# Mutating a minibinder against TssJ

A phenylalanine projects from a target helix into a cluster of nonpolar binder side chains. The target is TssJ, a type VI secretion system lipoprotein from Desulfosarcina, and its partner is an 81-residue minibinder. All structures and binding changes here are computed, not measured.

Target sequence: MRIVKMAKKKRYILLCLIMLLAGCGLFKKKKPPPPPEPTRVVIQFEATADINPNAEGRSSPLYVHIYQLRSYSDFGKAGFFSLYDKADQVLGKALIDQQEILLKPNEKRTVFFETPDDTQTIGLVGLFMEYITAKWKTAAGVQANKTTVINVTIDGTGIMVR

Starting binder: SEAEEKLVKKTAKEGQKAARKGKKEGKSKKAQIKGAMALIRAFKKKIIKLANGNISEDQLEQYMARVFKAVQEVIYPDAQQ

Modelled complex:
């Protein structure tokens, strides 16, 4: 009777202590977080038959410059010649990288790249012969740690993000 | 002005000649455009000096655009294969 009575009481206290210790340990175990996804950009260009027309309406291939930017402001203010010729000076620390492609009339082209997570904007410039009248500059936002798809249409009137 | 117009035409011809020479020497289109931009940078300084600061940004850009167009027409493939 005495041994059974003491054993029951001590056994209950011991079980409560074990349950408390076991419960706390299980909730504290964490997996390491997965690494963030890289920031990626996919640009889908679609050039019409009438891109880059001369004064007589004859289409030509079009050089397109693609700028990876930390911010939009300096790109938005930049003039045609200064941006084409001296992008490093005009954009300064906003410029991450740049590349050039040549698009032919009726061409569809996909450009893919990884970019730093602090890339905010993709700047696009078309080197139209008649750039004074064309929409020669446009831009699109980039989402960090995701793939951003940018659809770009180029026709005789300019370059546009859709 | 007539003097400004003469400088524009002279520069455009110089740029076209340089582009044709670059093609014969096997320069890439990228290198030729870079050369055209250097020419336009020098032209901008000359035309501003010639106008004695009496030129609008719009007129200056129109002159530069004419030079660029003239040179770019030579840079593209002779185009017609």
């Amino acid at each position: 009777m005495r041994i059974v009575k003491m054993a029951k009481k001590k056994r209950y206290i011991l079980l409560c202590l074990i349950m408390l210790l076991a419960g706390c340990g299980l909730f504290k175990k964490k997996k390491p977080p997965p690494p963030p996804e890289p920031t990626r950009v996919v640009i889908q260009f679609e050039a019409t038959a009438d891109i880059n027309p001369n004064a007589e309406g004859r289409s030509s291939p079009l050089y397109v410059h693609i700028y990876q930017l930390r911010s939009y402001s300096d790109f938005g203010k930049a003039g045609f010649f200064s941006l084409y010729d001296k992008a490093d000076q005009v954009l300064g620390k906003a410029l991450i990288d740049q590349q050039e492609i040549l698009l032919k009339p009726n061409e569809k082209r996909t450009v893919f790249f990884e970019t730093p997570d602090d890339t905010q904007t993709i700047g696009l410039v078309g080197l139209f012969m008649e750039y004074i009248t064309a929409k020669w500059k446009t831009a699109a936002g980039v989402q960090a740690n995701k793939t951003t798809v940018i659809n770009v249409t180029i026709d005789g009137t300019g370059i546009m993000v859709r | 002005s007539e003097a400004e117009e003469k400088l524009v035409k002279k520069t455009a011809k110089e740029g076209q000649k340089a582009a044709r020479k670059g093609k014969k020497e096997g320069k890439s289109k990228k290198a030729q455009i870079k050369g055209a931009m250097a020419l336009i940078r020098a032209f901008k300084k000359k035309i501003i000096k010639l106008a004695n600061g009496n030129i609008s940004e719009d007129q200056l850009e129109q002159y530069m655009a004419r030079v660029f167009k003239a040179v770019q027409e030579v840079i593209y493939p002779d185009a017609q294969q």

That phenylalanine, F81, meets binder M37 and I40 on helix 2, and M64 and F68 on helix 3. Each trial mutates the best design so far and is judged against it.

## Y76→F

Does Y76, in the binder's loop after helix 3, need its hydroxyl? With Y76→F the modelled interface improves, and the mutation is kept. The ring retains target P61, Y63 and M129 and adds S60 and L102, suggesting that this largely nonpolar patch prefers a plain ring. Binder Q72 also gains a hydrogen bond to target N52.

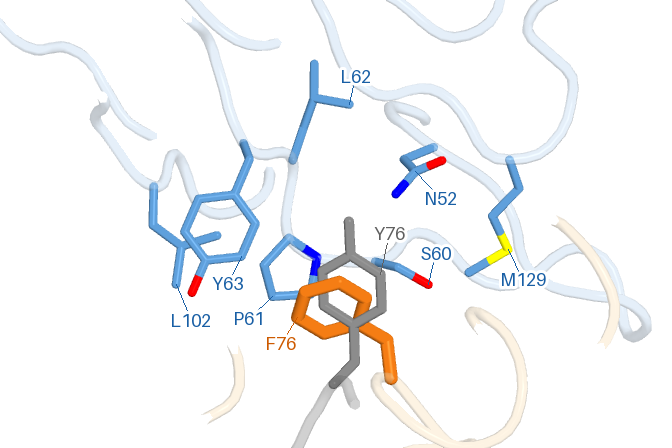
Y76→F, with the old side chain gray, the new one orange, and target residues including P61, Y63 and L102 blue. Each close-up shows one of several predicted models, with close polar atoms joined by dashes; the text follows the consensus of the predictions, so the two can differ.

## F68→V

Can a smaller hydrophobic residue replace binder F68? F68→V sends computed binding sharply down. Phenylalanine lies against target F80, F81, L127 and Y131, whereas the valine variant cannot be placed reliably. Valine is probably too short to fill that space.

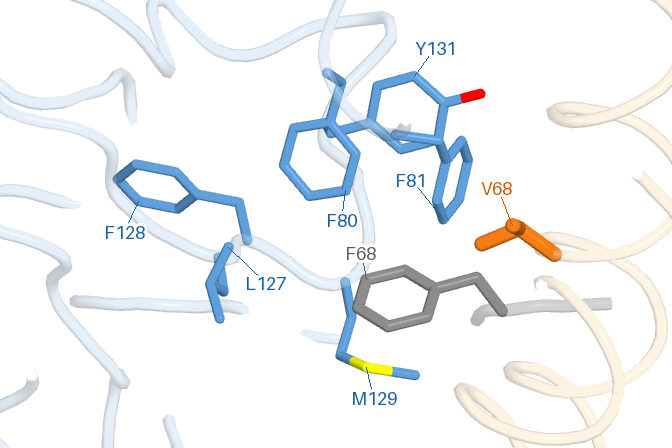
F68→V among target F80, F81, L127 and Y131.

## K29→D

What does reversing a charge on helix 2 do? K29→D is predicted to be tolerated, with little change, and is not adopted. Both side chains rest against target Y63, so charge seems unimportant to this contact.

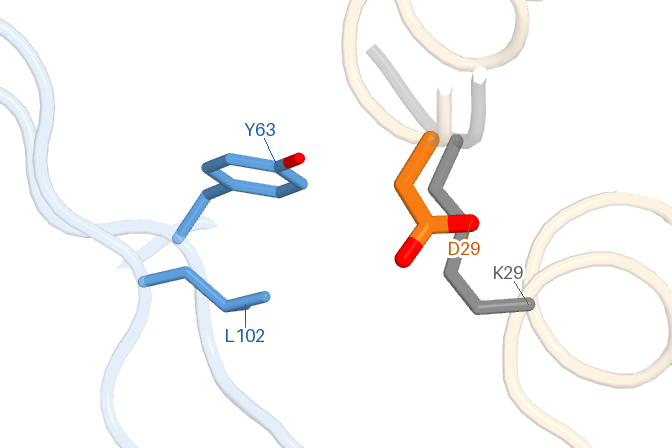
K29→D beside target Y63 and L102.

## Q80→N

Does shortening a side chain in the binder's tail matter? Q80→N increases predicted affinity and is carried forward. Neither residue touches the target consistently, so the contacts do not explain the gain.

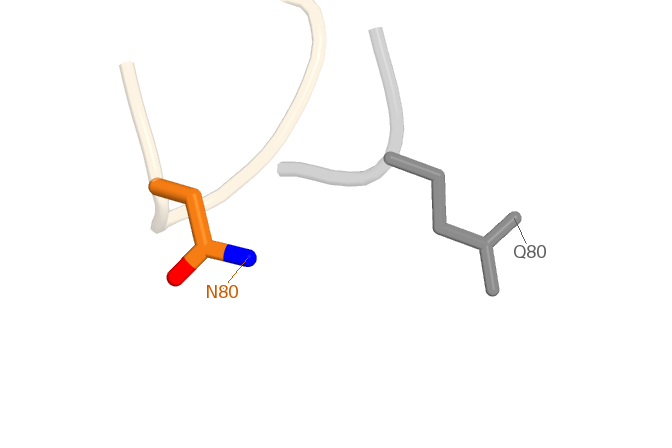
Q80→N, with the old binder overlaid on the new pose and no target residue near enough to draw.

## F68→M

How does flexible methionine fare in place of binder F68? F68→M underperforms badly in silico. It makes no lasting contact where the ring met target F80, F81, L127 and Y131, and binder F76 loses target L102. Together with valine, this suggests that the site needs the ring's bulk and shape.

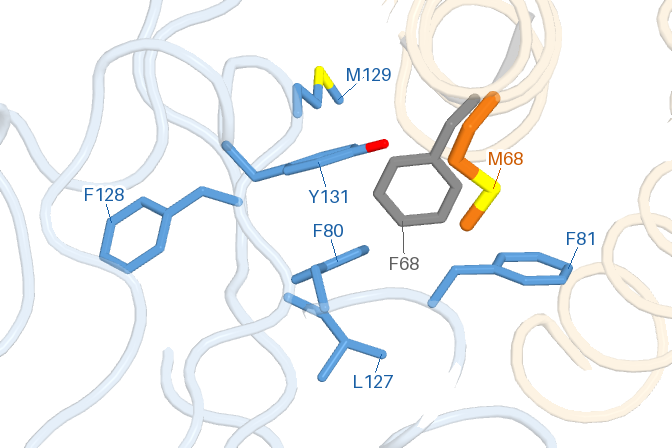
F68→M among target F80, F81, L127 and Y131.

## A65→G

What is one methyl group on helix 3 worth? After A65→G, the modelled interface deteriorates greatly. Alanine nestles against target Y131 and I132, while glycine only grazes F81, M129 and Y131. Lost packing and a more flexible helix may both contribute.

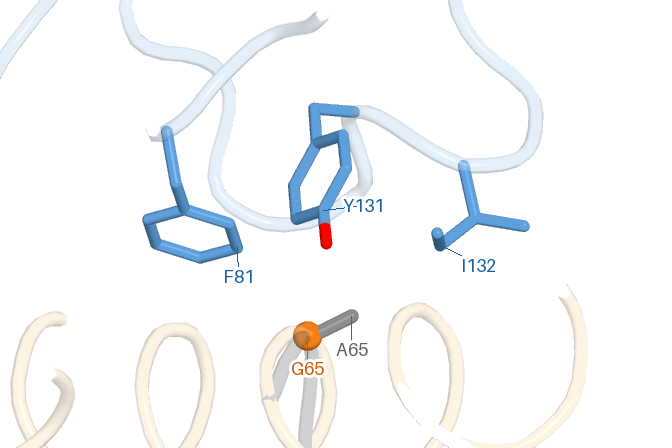
A65→G near target F81, Y131 and I132.

## F76→Y

What if binder position 76 regains its hydroxyl? F76→Y is predicted to be severely damaging. Tyrosine touches target S60 and P61 but gives up Y63 and L102, and binder Q72 loses its hydrogen bond to target N52. The hydroxyl again appears to suit this patch poorly.

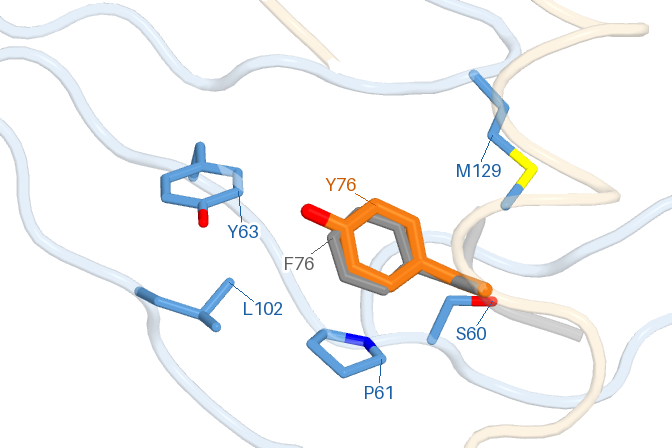
F76→Y with target S60, P61, Y63 and L102.

## K34→L

Would a nonpolar residue suit position 34 on helix 2? Predicted affinity decreases steeply with K34→L. Leucine, like lysine, merely brushes target Y84. Binder K69 loses contact with target M129, but the local contacts leave so large a drop unexplained.

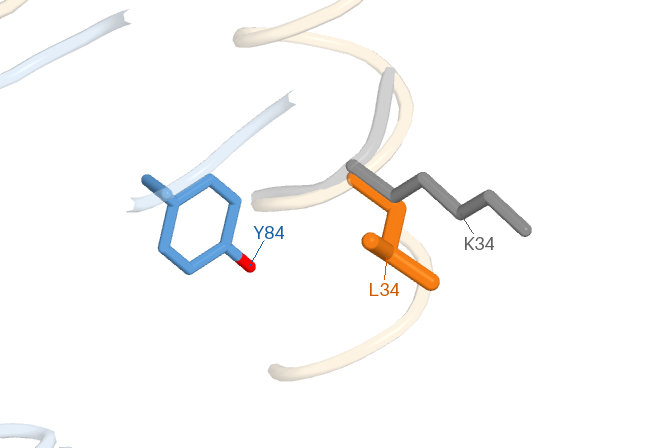
K34→L beside target Y84.

## R41→E

Can binder R41, on helix 2, take the opposite charge? Computed binding falls a long way with R41→E. Arginine forms a salt bridge with target D85, whereas glutamate puts a like charge beside it. A new salt bridge to target K86 apparently cannot compensate.

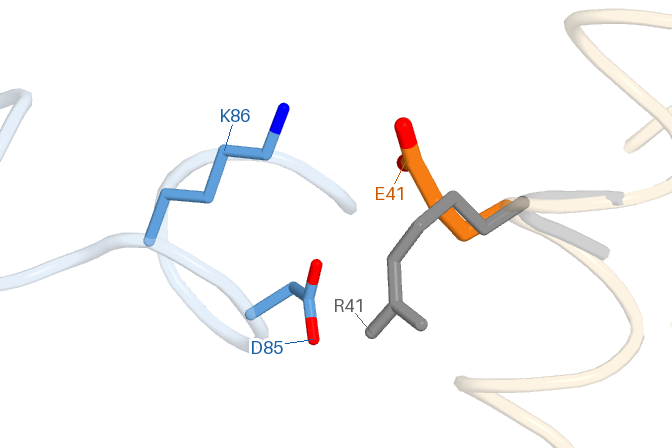
R41→E with target D85 and K86.

## F76→L

Must binder position 76 be aromatic? F76→L underperforms in silico. Leucine keeps target Y63 but loses P61 and L102, probably because it spans less surface. Binder K29 and K30 also lose contacts with target Y63, and binder K30 with target E100.

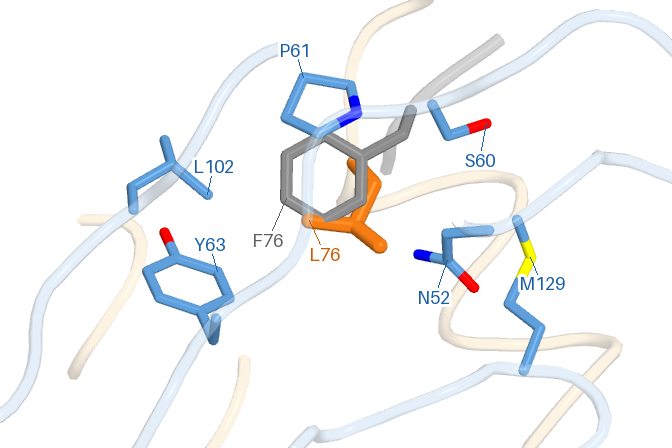
F76→L with target P61, Y63 and L102.

## M64→F

How would another ring on helix 3 behave? M64→F makes the modelled interface deteriorate markedly. Either residue touches target F81, but binder F68 now loses its packing against F81, as does binder E61 against target Y131 despite a new backbone hydrogen bond. The rigid ring may crowd its neighbours.

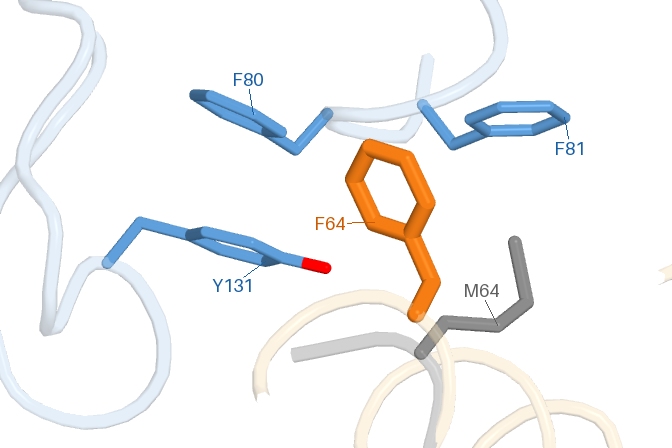
M64→F near target F80, F81 and Y131.

## K34→Y

What about an aromatic residue at binder position 34? K34→Y is predicted to be highly damaging. Contact with target Y84 stays marginal, and binder K69 again loses target M129. Both replacements remove a positive charge, which may matter, though no direct contact shows why.

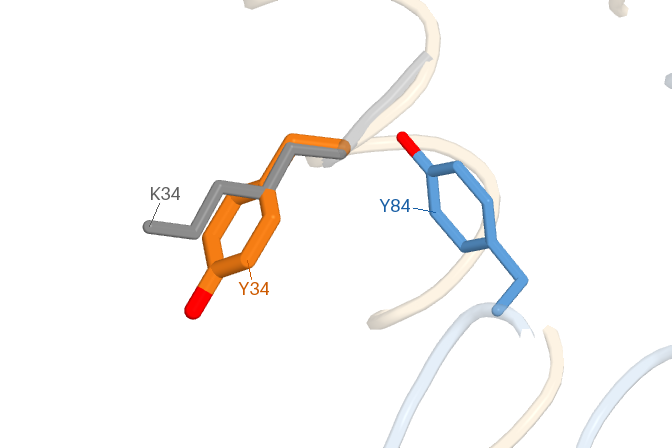
K34→Y beside target Y84.

## K69→S

Can a short polar residue stand in for K69 on helix 3? With K69→S computed binding goes up, and serine stays. The salt bridge to target E130 becomes a hydrogen bond, while contact with M129 persists. Binder E73 gains a hydrogen bond to target N54 and a salt bridge with R58, perhaps because the nearby lysine no longer competes for it.

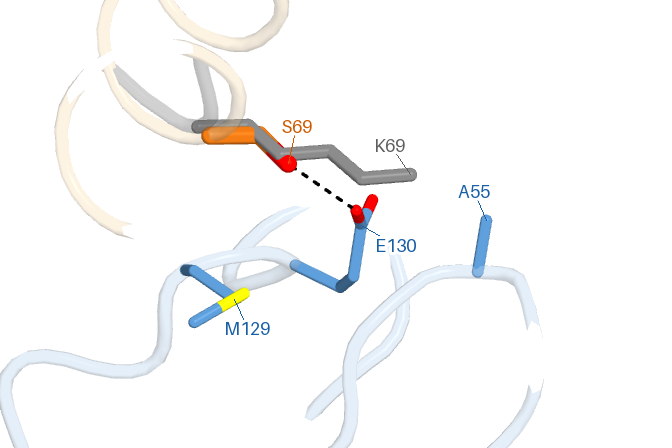
K69→S with target A55, M129 and E130.

## A79→M

What does a longer side chain do at position 79 in the binder's tail? A79→M decreases predicted affinity sharply. Alanine skims target R58, S59, S60, P61 and P105. Methionine settles against P61, but binder F76 loses a backbone hydrogen bond to target R58, hinting that the loop shifts.

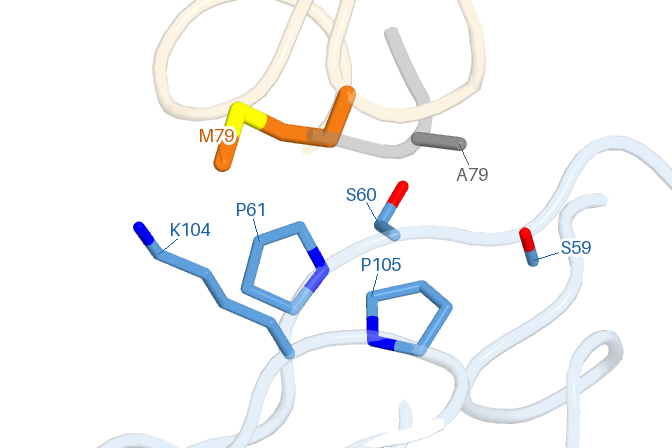
A79→M near target S59, S60, P61 and P105.

## A79→N

Does a polar residue behave differently there? Computed binding goes down with A79→N, though less steeply. Asparagine gives up alanine's light touches on the target loops and forms nothing stable in return.

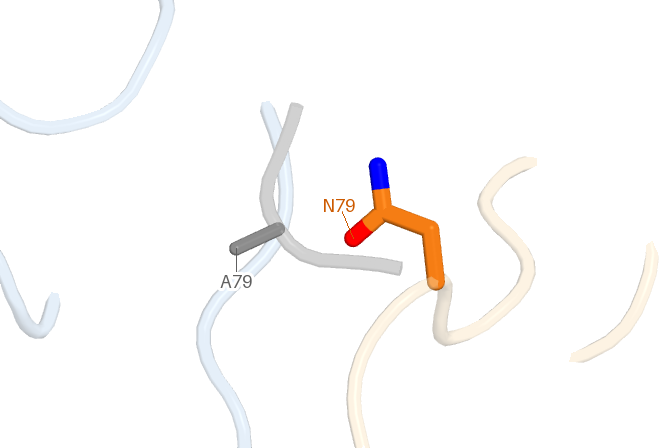
A79→N, with the old binder overlaid on the new pose and no target residue within drawing range.

## A79→Y

And a ring at the same binder position? A79→Y also underperforms in silico. Tyrosine reaches target P61, K104 and P105, yet the backbone hydrogen bond between binder F76 and target R58 disappears. Every replacement tried is larger than alanine, so small size seems preferred.

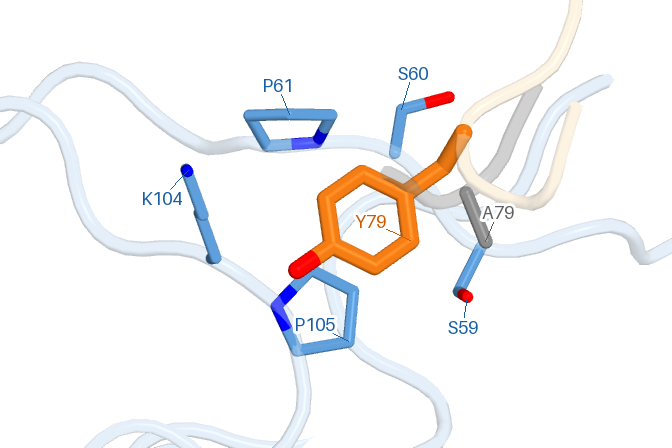
A79→Y with target P61, K104 and P105.

## Q72→M

What happens when Q72 on helix 3 becomes nonpolar? Q72→M is predicted to be advantageous and is retained. Methionine gives up hydrogen bonds to target N52 and the L127 backbone but stays against M129, plausibly a better match for that oily side chain. Binder S69 switches its hydrogen bond from target E130 to the M129 backbone, while binder F68 loses target L127.

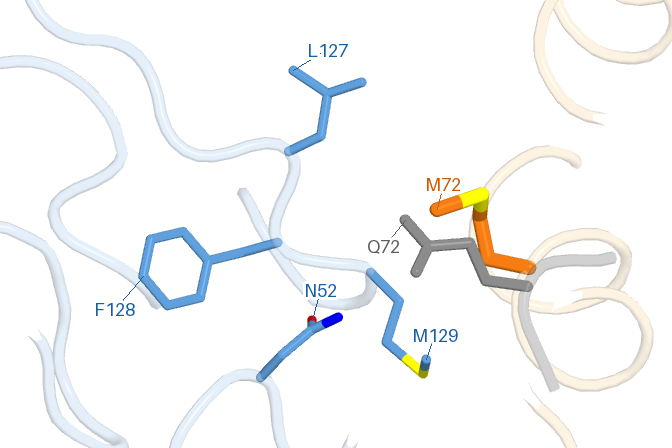
Q72→M with target N52, L127 and M129.

## What TssJ wants from a binder

The best design overall combines Y76→F, Q80→N, K69→S and Q72→M, and far outperforms the starting binder in silico.

Final binder: SEAEEKLVKKTAKEGQKAARKGKKEGKSKKAQIKGAMALIRAFKKKIIKLANGNISEDQLEQYMARVFSAVMEVIFPDANQ

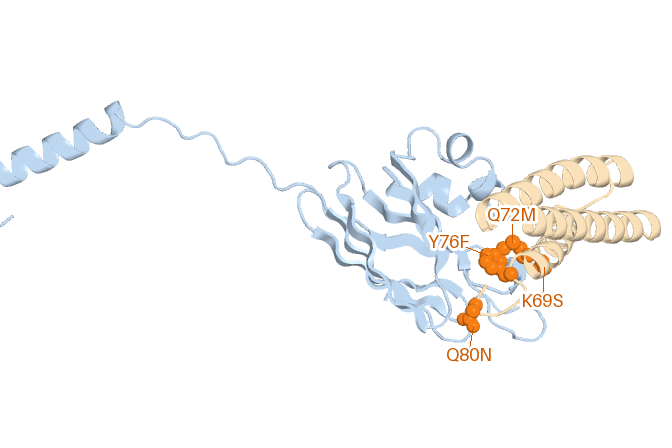
The final complex, with the target pale blue, the binder pale orange and the mutated side chains as orange spheres.

The predictions favor a nonpolar interface built around two binder phenylalanines: F68 against target F80, F81, M129 and Y131, and F76 against target P61, Y63 and L102. On helix 3 they favor flexible methionines at 64 and 72, alanine at 65 and a small hydrogen-bonding serine at 69. On helix 2 they favor R41 opposite target D85, while binder I33, M37 and I40, which are not mutated, cover the target's F81 and Y84 patch. The preferences for binder K34 and N80 have no clear basis in the contacts.

The predictions disfavor shrinking either phenylalanine, or giving the binder a hydroxyl at 76, a ring at 64, glycine at 65, an acid at 41 or extra bulk at 79.